Designing a nanobody against a Rieske domain protein

A tryptophan sits on a strand of the Rieske 2Fe-2S domain-containing protein from an Actinomycetota bacterium, at a site that also offers histidines, arginines and a hydrophobic patch. This protein is the target, and the binder is a nanobody. All structures here are computed, so every effect on binding is a prediction rather than a measurement.

Target sequence: MDEANQDILACSVNELKDAGKYILNYCGEEIVLFWNQGEIKVINNICIHKKRKLSQGFILQNRVVCPGHQWAFNLDSGYCRERDRTQQIYQSRIENEKVIIEFIKPDPIDLPNCDKTI

Starting nanobody: EVQLVESGGGLVQTGGSLRLSCTASGSISRFSLMGWYRQVPGTQYELVAGIDSGGNTGYEDSVKGRFTISRDNAKNTLYLQMNSLKPEDTGMYYCAGYDPSSDENSWGQGTQVTVSS

The predicted pose of the binder on its target:
């Protein structure tokens, strides 16, 4: 049993389909879910570049475009090719018409929005 | 260094159409992504539509099916065709381009779109 893994209930599938996206906070992380091309994509909502919210951008194919400086992150890997940087993604599944996020506790040292040194 | 200038805004009735243009002082092929933002004063900017260097497009949900973004690299111009306009589309529309070599956006000064009932 992997004690570091935690499943969290996000929303119903119909809520996500209807809104196109859903935002939640868990364990100090703000997370956005997208309904994209019939799939559920889950990514940290706080852009690693300038902390703008990815939920305020848009989807371009299988990438989310940050509204700040238009960094585009692949929704499966979190990878931004133009900058060789990676945004945190999460796995998800559907149980009983509910969306479950398979949360893995991030390394505290690597938390992009909580681990700043001046 | 690359200046962007928007044009084509104006007053239009609900259901009408407008085509915005954004002309650059230099080559737009340098931008990995270009987009249109809009803002109603006192609110935050909304990224409305974007187009990458390969011609792939993305749209905010409220404008899908009504707005079309396109670019013409030969003319250094970005376009936004806005059809079936609604009062909630009213705002100042800004063109922006992201240059990954400088990690900077270029912004225009905006063009006003007002949709009356």
């Amino acid at each position: 049993m992997d004690e570091a893994n935690q499943d969290i209930l996000a929303c119903s599938v119909n809520e996500l389909k209807d809104a196109g996206k859903y935002i939640l906070n868990y364990c100090g992380e703000e997370i956005v879910l997208f309904w994209n091309q019939g799939e559920i994509k889950v990514i940290n909502n706080i852009c690693i570049h300038k902390k703008r919210k990815l939920s305020q951008g848009f989807i371009l194919q299988n990438r989310v475009v940050c509204p700040g400086h238009q960094w585009a992150f692949n929704l499966d890997s979190g990878y931004c090719r133009e900058r060789d940087r990676t945004q945190q993604i999460y796995q998800s599944r559907i149980e009983n018409e509910k969306v479950i996020i398979e949360f893995i506790k991030p390394d505290p040292i690597d938390l992009p929005n909580c681990d700043k040194t001046i | 260094e690359v200046q962007l200038v928007e044009s084509g805004g104006g007053l239009v009735q609900t259901g009408g159409s407008l085509r915005l243009s954004c002309t650059a002082s230099g080559s737009i092929s340098r931008f990995s992504l270009m987009g249109w933002y809009r803002q109603v004063p006192g609110t935050q900017y909304e990224l409305v539509a974007g187009i990458d260097s390969g011609g792939n497009t993305g749209y905010e949900d409220s404008v899908k099916g009504r707005f079309t973004i396109s670019r013409d690299n030969a003319k250094n111009t970005l376009y936004l065709q806005m059809n079936s306009l609604k009062p909630e589309d009213t705002g100042m529309y800004y063109c922006a381009g992201y240059d990954p070599s400088s990690d900077e956006n270029s912004w225009g000064q905006g063009t006003q779109v007002t949709v009356s009932s």

Numbering runs sequentially along each chain, with no antibody scheme, and residues belong to the binder unless marked as the target's. Each variant is made from and compared with the baseline, the best design so far, which is initially the starting nanobody.

Problem. What do Y98K and N105S, both in CDR3, do to binding?

Solution. The pair is predicted to be strongly deleterious. Y98 lies against target Q70 and W71 and hydrogen-bonds to the tryptophan, while N105 rests on target H69. The variant has no reliable pose, perhaps because a flexible lysine and a short serine cannot cover those rings.

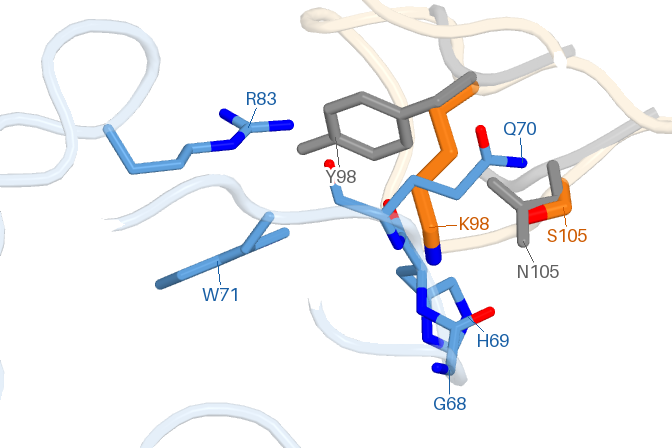
Y98K and N105S overlaid on the earlier pose near target H69, Q70 and W71, with old side chains gray, new ones orange and target residues blue. In every panel, a dashed line is a polar contact in that particular model; the text goes by what most predictions agree on, which may be fewer bonds.

Problem. How does the design fare with S32N in CDR1 and E104N in CDR3?

Solution. It is expected to be a much stronger binder and becomes the baseline. S32 only grazes target E82, whereas the longer N32 packs against it and forms a hydrogen bond. Position 104 goes from no lasting contact to brushing target H69, and the G35 backbone and Y37 gain hydrogen bonds to target Q70 and the target G68 backbone, respectively. Both the added reach and the removed charge may contribute.

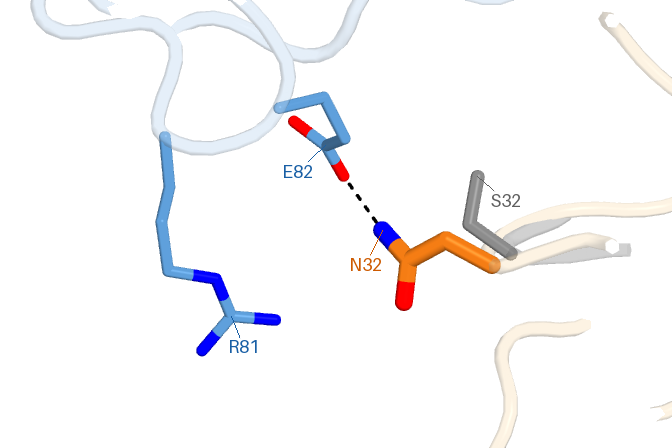
S32N beside target R81 and E82.

Problem. Does swapping isomers with L33I in CDR1 matter?

Solution. This edit is predicted to strengthen binding, and it is carried forward. Both side chains sit on target V65 and Q70. Elsewhere, N32 gains packing on target R81, while Y45 loses a backbone hydrogen bond to target R52 and N56 leaves target L60. Isoleucine branches nearer the backbone and may steady the loop, though the contacts offer no clear explanation.

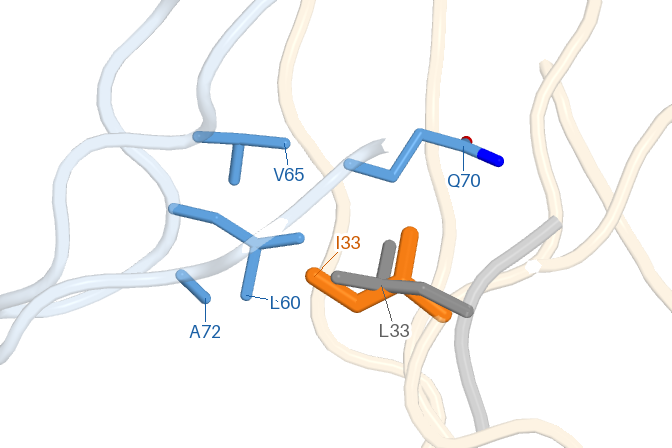
L33I among target L60, V65, Q70 and A72.

Problem. What follows from G50P and Y59I in CDR2?

Solution. Together they are expected to enhance affinity, and both join the baseline. Glycine scarcely reaches target F58, but the proline ring packs against it. Position 59 stays peripheral. I33 adds contact with target A72 and E60 with target F58, although Q44 lets go of target R52. Better coverage of the hydrophobic patch is a plausible cause, but neither edit is tested alone.

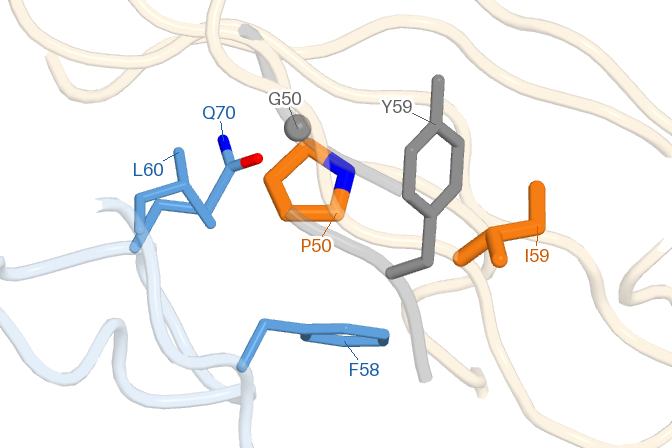
G50P and Y59I near target F58, L60 and Q70.

Problem. What is the effect of I51L in CDR2 with Y98H in CDR3?

Solution. The variant is expected to be a much weaker binder. Position 51 loses a faint contact with target L60. H98 keeps the hydrogen bond to target R83 and much of the tyrosine's packing, but shifts from target H69 to Q70, and D103 loses its salt bridge to target R83. The smaller ring may seat CDR3 differently.

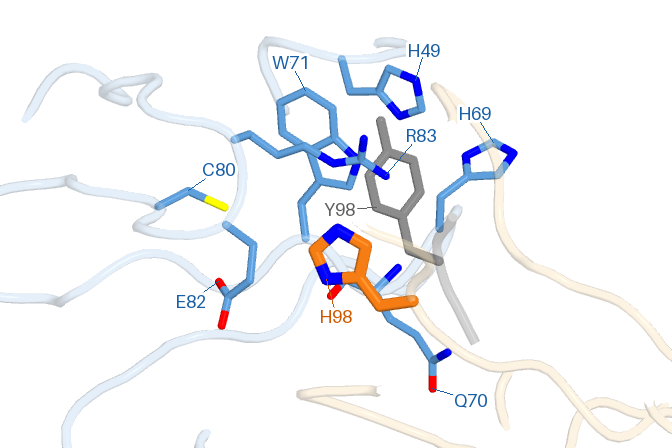
Y98H with target H69, Q70, W71, E82 and R83.

Problem. G58A in CDR2 and D103E in CDR3 each add one carbon. What happens?

Solution. They are predicted to weaken binding greatly. A58 gains packing on target F58. D103 hydrogen-bonds to target H49 and pairs with target R83, whereas E103 pairs with target R85 and makes backbone hydrogen bonds with target H49 and W71. Since the charge is unchanged, the length of the acid may matter.

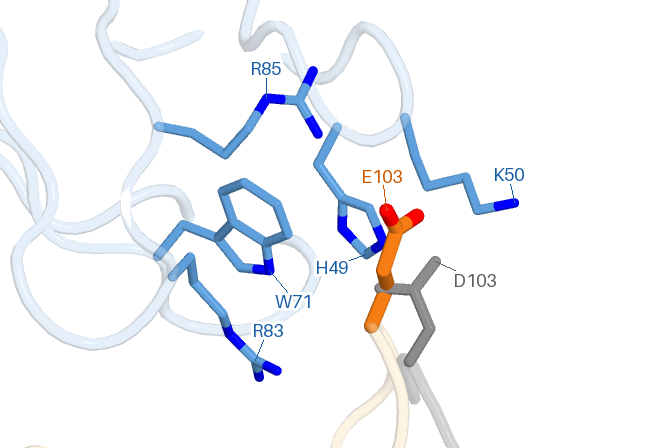
D103E near target H49, W71, R83 and R85.

Problem. How do D103T and N105I in CDR3 compare with the baseline?

Solution. This combination is expected to hurt badly. Neutral T103 makes only a backbone hydrogen bond with target R83, giving up the salt bridge and the contact with target H49. Position 105 moves from target H69 to Q70. The missing charge pair is a likely cost, though contacts in CDR1 also disappear.

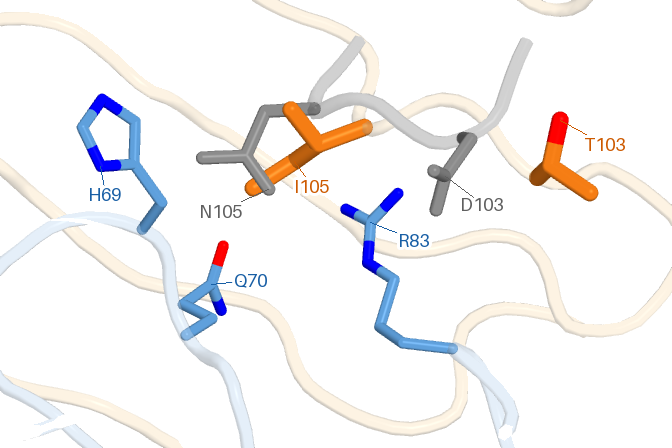
D103T and N105I near target H69, Q70 and R83, with the old binder overlaid on the new pose.

Problem. What does P50T in CDR2 do on its own?

Solution. It is expected to reduce affinity sharply. Threonine trades packing on target F58 for a hydrogen bond to target Q70, and the G35 backbone loses its own bond to that glutamine. A polar group here seems a poor substitute for a nonpolar ring against the phenylalanine.

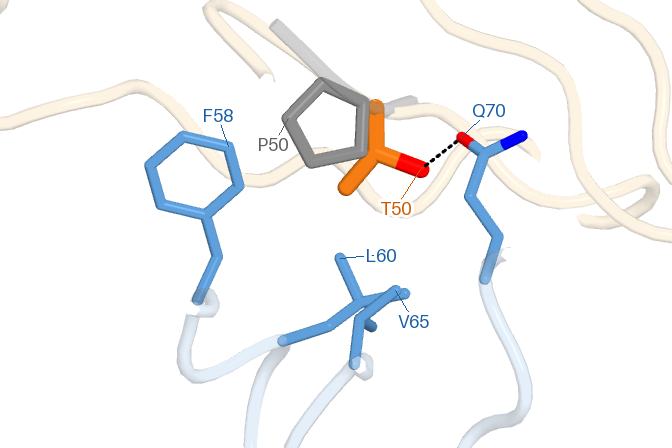
P50T among target F58, L60, V65 and Q70.

Problem. How does binding respond to D52S in CDR2?

Solution. The edit is predicted to be highly deleterious. D52 rests on target L60 and forms a salt bridge with target R63, and with serine no dependable complex emerges. Because this is the only edit, it suggests that the charge pair anchors the interface.

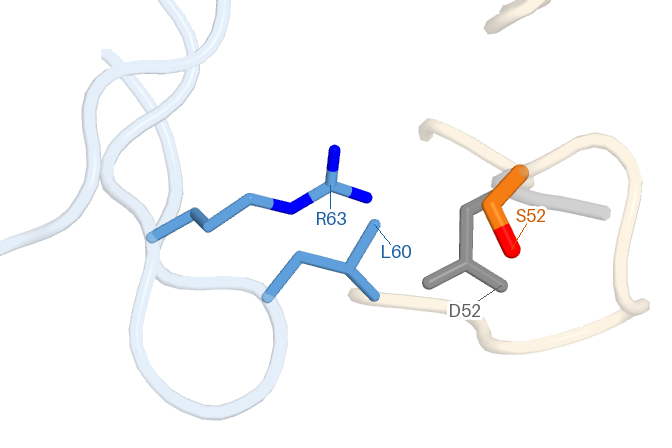
D52S beside target L60 and R63.

Problem. What comes of S101L in CDR3?

Solution. The edit is predicted to be neutral, and the baseline keeps its serine. Neither side chain holds a contact with the target, so the added hydrophobic surface presumably has nothing to bury itself against.

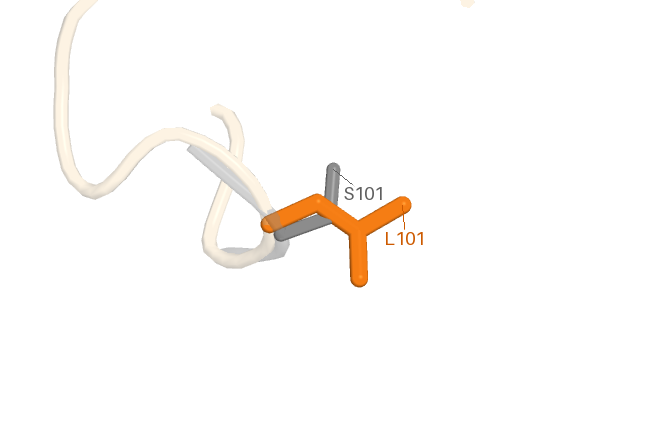
S101L, with no target residue near enough to draw.

Problem. Where do I33E in CDR1 and T57N in CDR2 leave the design?

Solution. It is expected to be a far weaker binder. I33 lies on target V65, Q70 and A72, while T57 only skims target L60. The variant cannot be placed with confidence. Burying a charge against valine and alanine is the likelier problem, although the edits are not separated.

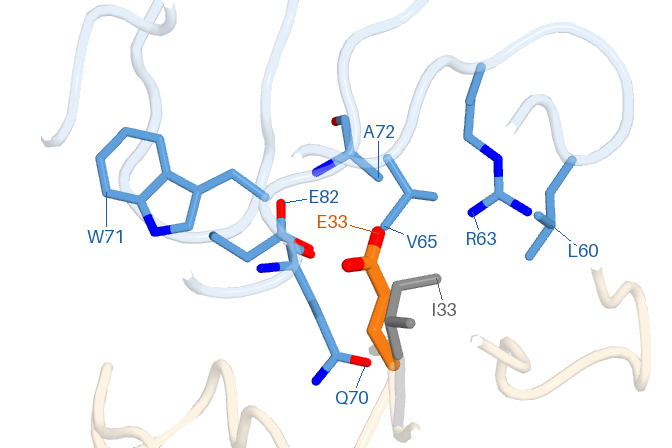
I33E overlaid on the earlier pose near target V65, Q70 and A72.

Problem. What happens with N32D in CDR1 and the reversion N104E in CDR3?

Solution. The pair is predicted to weaken binding. D32 gains salt bridges with target R63 and R81, but puts a negative charge beside target E82, the asparagine's hydrogen-bond partner. E104 loses the hydrogen bond that N104 now makes to target H69. Neutral amides, which can donate hydrogen bonds, appear to suit these surroundings better than acids.

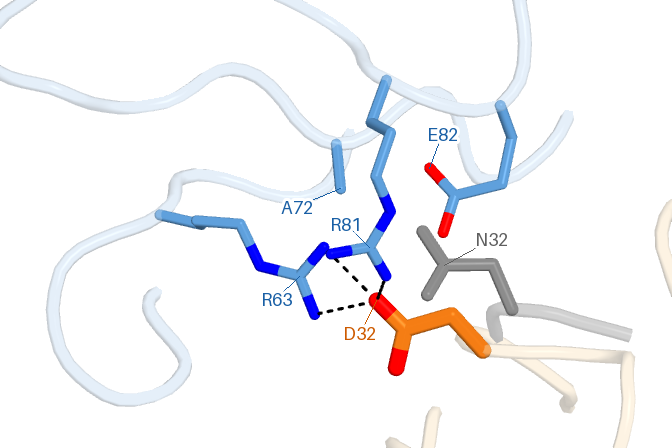
N32D with target R63, R81 and E82.

Problem. What results from the reversion I33L in CDR1 plus N56L in CDR2?

Solution. These edits are expected to reduce affinity greatly. No convincing pose remains to replace the packing of I33, or that of N56 on target L60 and Q61. Leucine cannot reproduce the asparagine's hydrogen bond to target Q61. Earlier designs dock with L33, so the reversion is probably not the whole story.

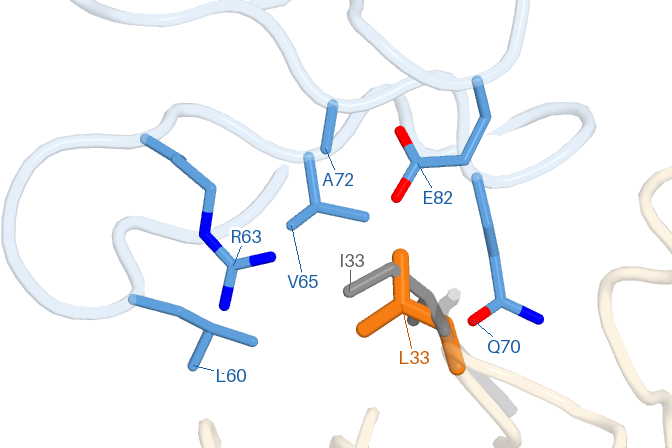
I33L near target V65, Q70 and A72.

Problem. How do P50L in CDR2 and Y98G in CDR3 affect the complex?

Solution. They are predicted to be severely deleterious. L50 keeps contact with target F58 and extends to target V65 and Q70. Glycine, however, gives up the tyrosine's packing across target H69, W71, E82 and R83 for a backbone hydrogen bond to target Q70. Losing that broad aromatic surface plausibly outweighs anything leucine adds.

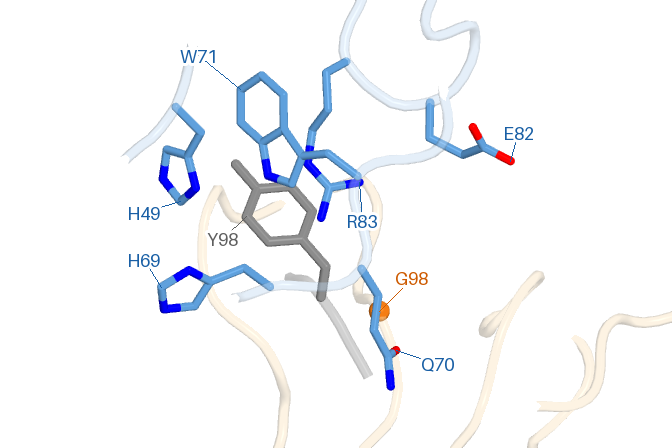
Y98G with target H69, Q70, W71, E82 and R83.

Problem. What do two aromatic edits, I51F in CDR2 and D103W in CDR3, bring?

Solution. They are expected to hurt a great deal. F51 finds no stable partner on the target. W103 lies against target R83, but loses the salt bridge and the hydrogen bond to target H49, and I33 slips off target V65 and A72. Bulk apparently does not replace a well-placed charge.

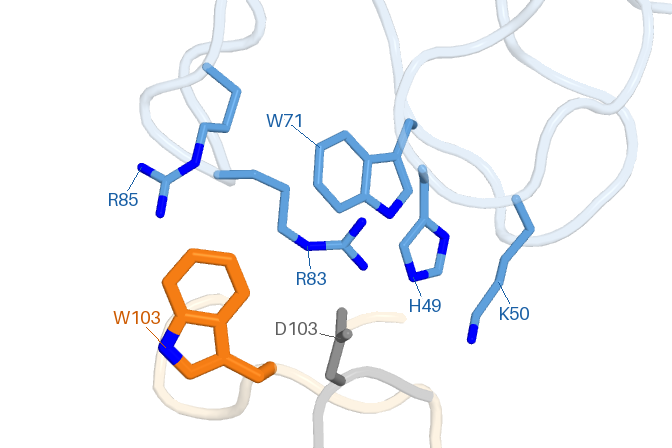
D103W near target H49, W71 and R83.

Problem. How does a variant with P50M and D52Y in CDR2 perform?

Solution. It is expected to be a much weaker binder. The edits remove both the proline on target F58 and the acid facing target R63, and the model settles on no trustworthy arrangement. The lost charge could suffice, as D52S suggests, and two larger side chains may also crowd the patch.

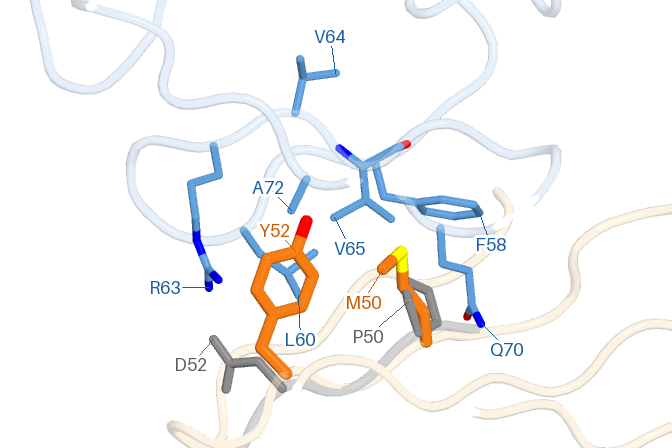
P50M and D52Y overlaid on the earlier pose near target F58, L60 and R63.

Problem. What if I33L in CDR1 is paired with I59F in CDR2?

Solution. The pairing is predicted to weaken binding drastically. In the baseline, I33 covers target V65, Q70 and A72, and I59 just brushes target F58, but the variant has no well-defined pose. The contacts do not explain so large an effect, since earlier designs accommodate both L33 and an aromatic residue at 59.

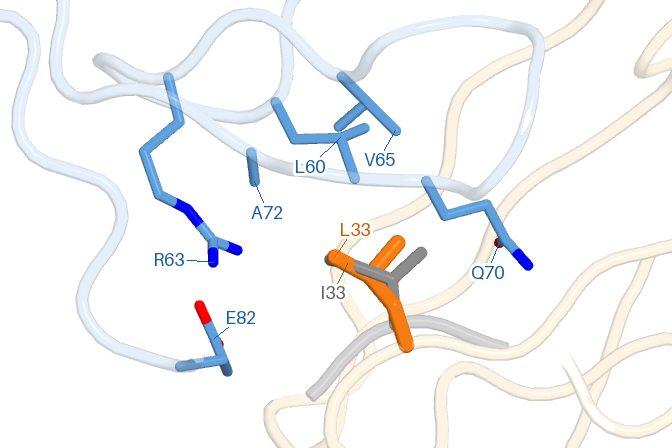
I33L among target L60, V65, Q70 and A72.

Problem. What is the outcome of D52I with the reversion I59Y, both in CDR2?

Solution. The two are expected to reduce affinity steeply. Isoleucine might suit target L60, but it cannot pair with target R63 as aspartate does, and the binding mode becomes uncertain. This fits the other edits at 52, though the tyrosine near target F58 may share the blame.

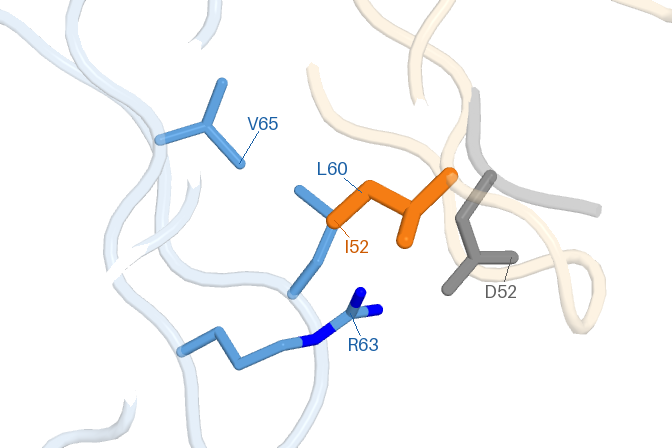
D52I overlaid on the earlier pose near target L60, R63 and V65.

Problem. How do I51Y and N56S in CDR2 change binding?

Solution. They are predicted to be strongly deleterious. Y51 makes no lasting target contact. S56 retains the hydrogen bond to target Q61 but loses the packing on target L60 and Q61, while G35 and L47 lose contact with target Q70. Serine may be too small, or the tyrosine may disturb the loop from within.

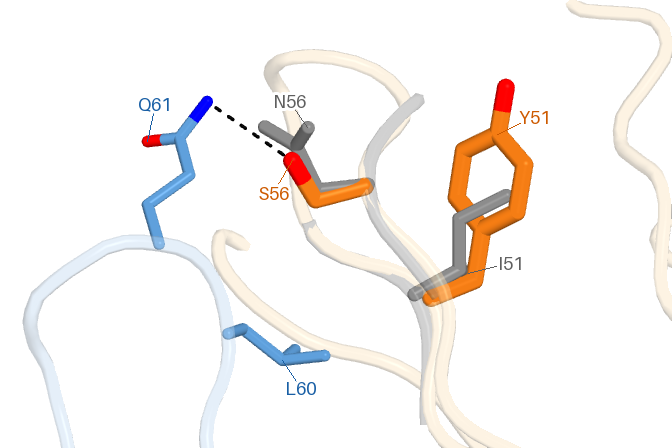
I51Y and N56S beside target L60 and Q61.

The best design overall carries S32N, L33I, G50P, Y59I and E104N, and it is expected to be a much stronger binder than the starting nanobody, with a confidently modelled interface.

Final sequence: EVQLVESGGGLVQTGGSLRLSCTASGSISRFNIMGWYRQVPGTQYELVAPIDSGGNTGIEDSVKGRFTISRDNAKNTLYLQMNSLKPEDTGMYYCAGYDPSSDNNSWGQGTQVTVSS

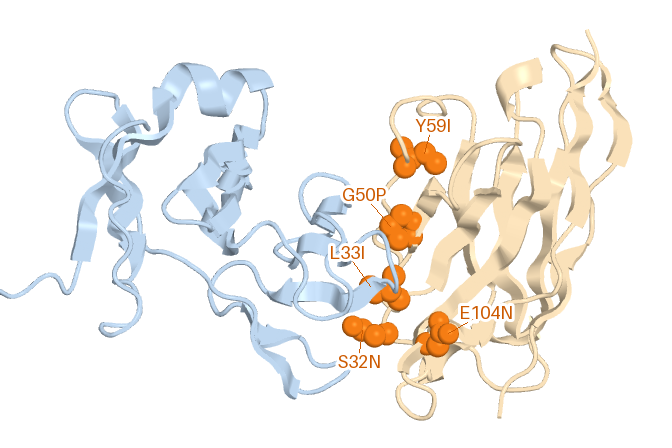
The final complex, with the target pale blue, the binder pale orange and side chains that differ from the start as orange spheres.

For this target, the predictions favor compact nonpolar side chains on the hydrophobic patch: I33 on target V65 and A72, and P50 with framework L47 on target F58. They favor short acids facing the arginines, with D52 at target R63 and D103 at target R83, and a broad aromatic Y98 across target H69, W71, E82 and R83. Neutral amides complete the interface, with N32, N56 and N104 hydrogen-bonding to target E82, Q61 and H69, respectively.

The predictions argue against removing the charge at 52 or putting threonine at 50, and show no gain from leucine at 101. Less certainly, because the evidence comes from paired edits, they also disfavor acids at 32, 33 and 104, smaller or nonaromatic residues at 98, and replacements for I51, N56 or D103.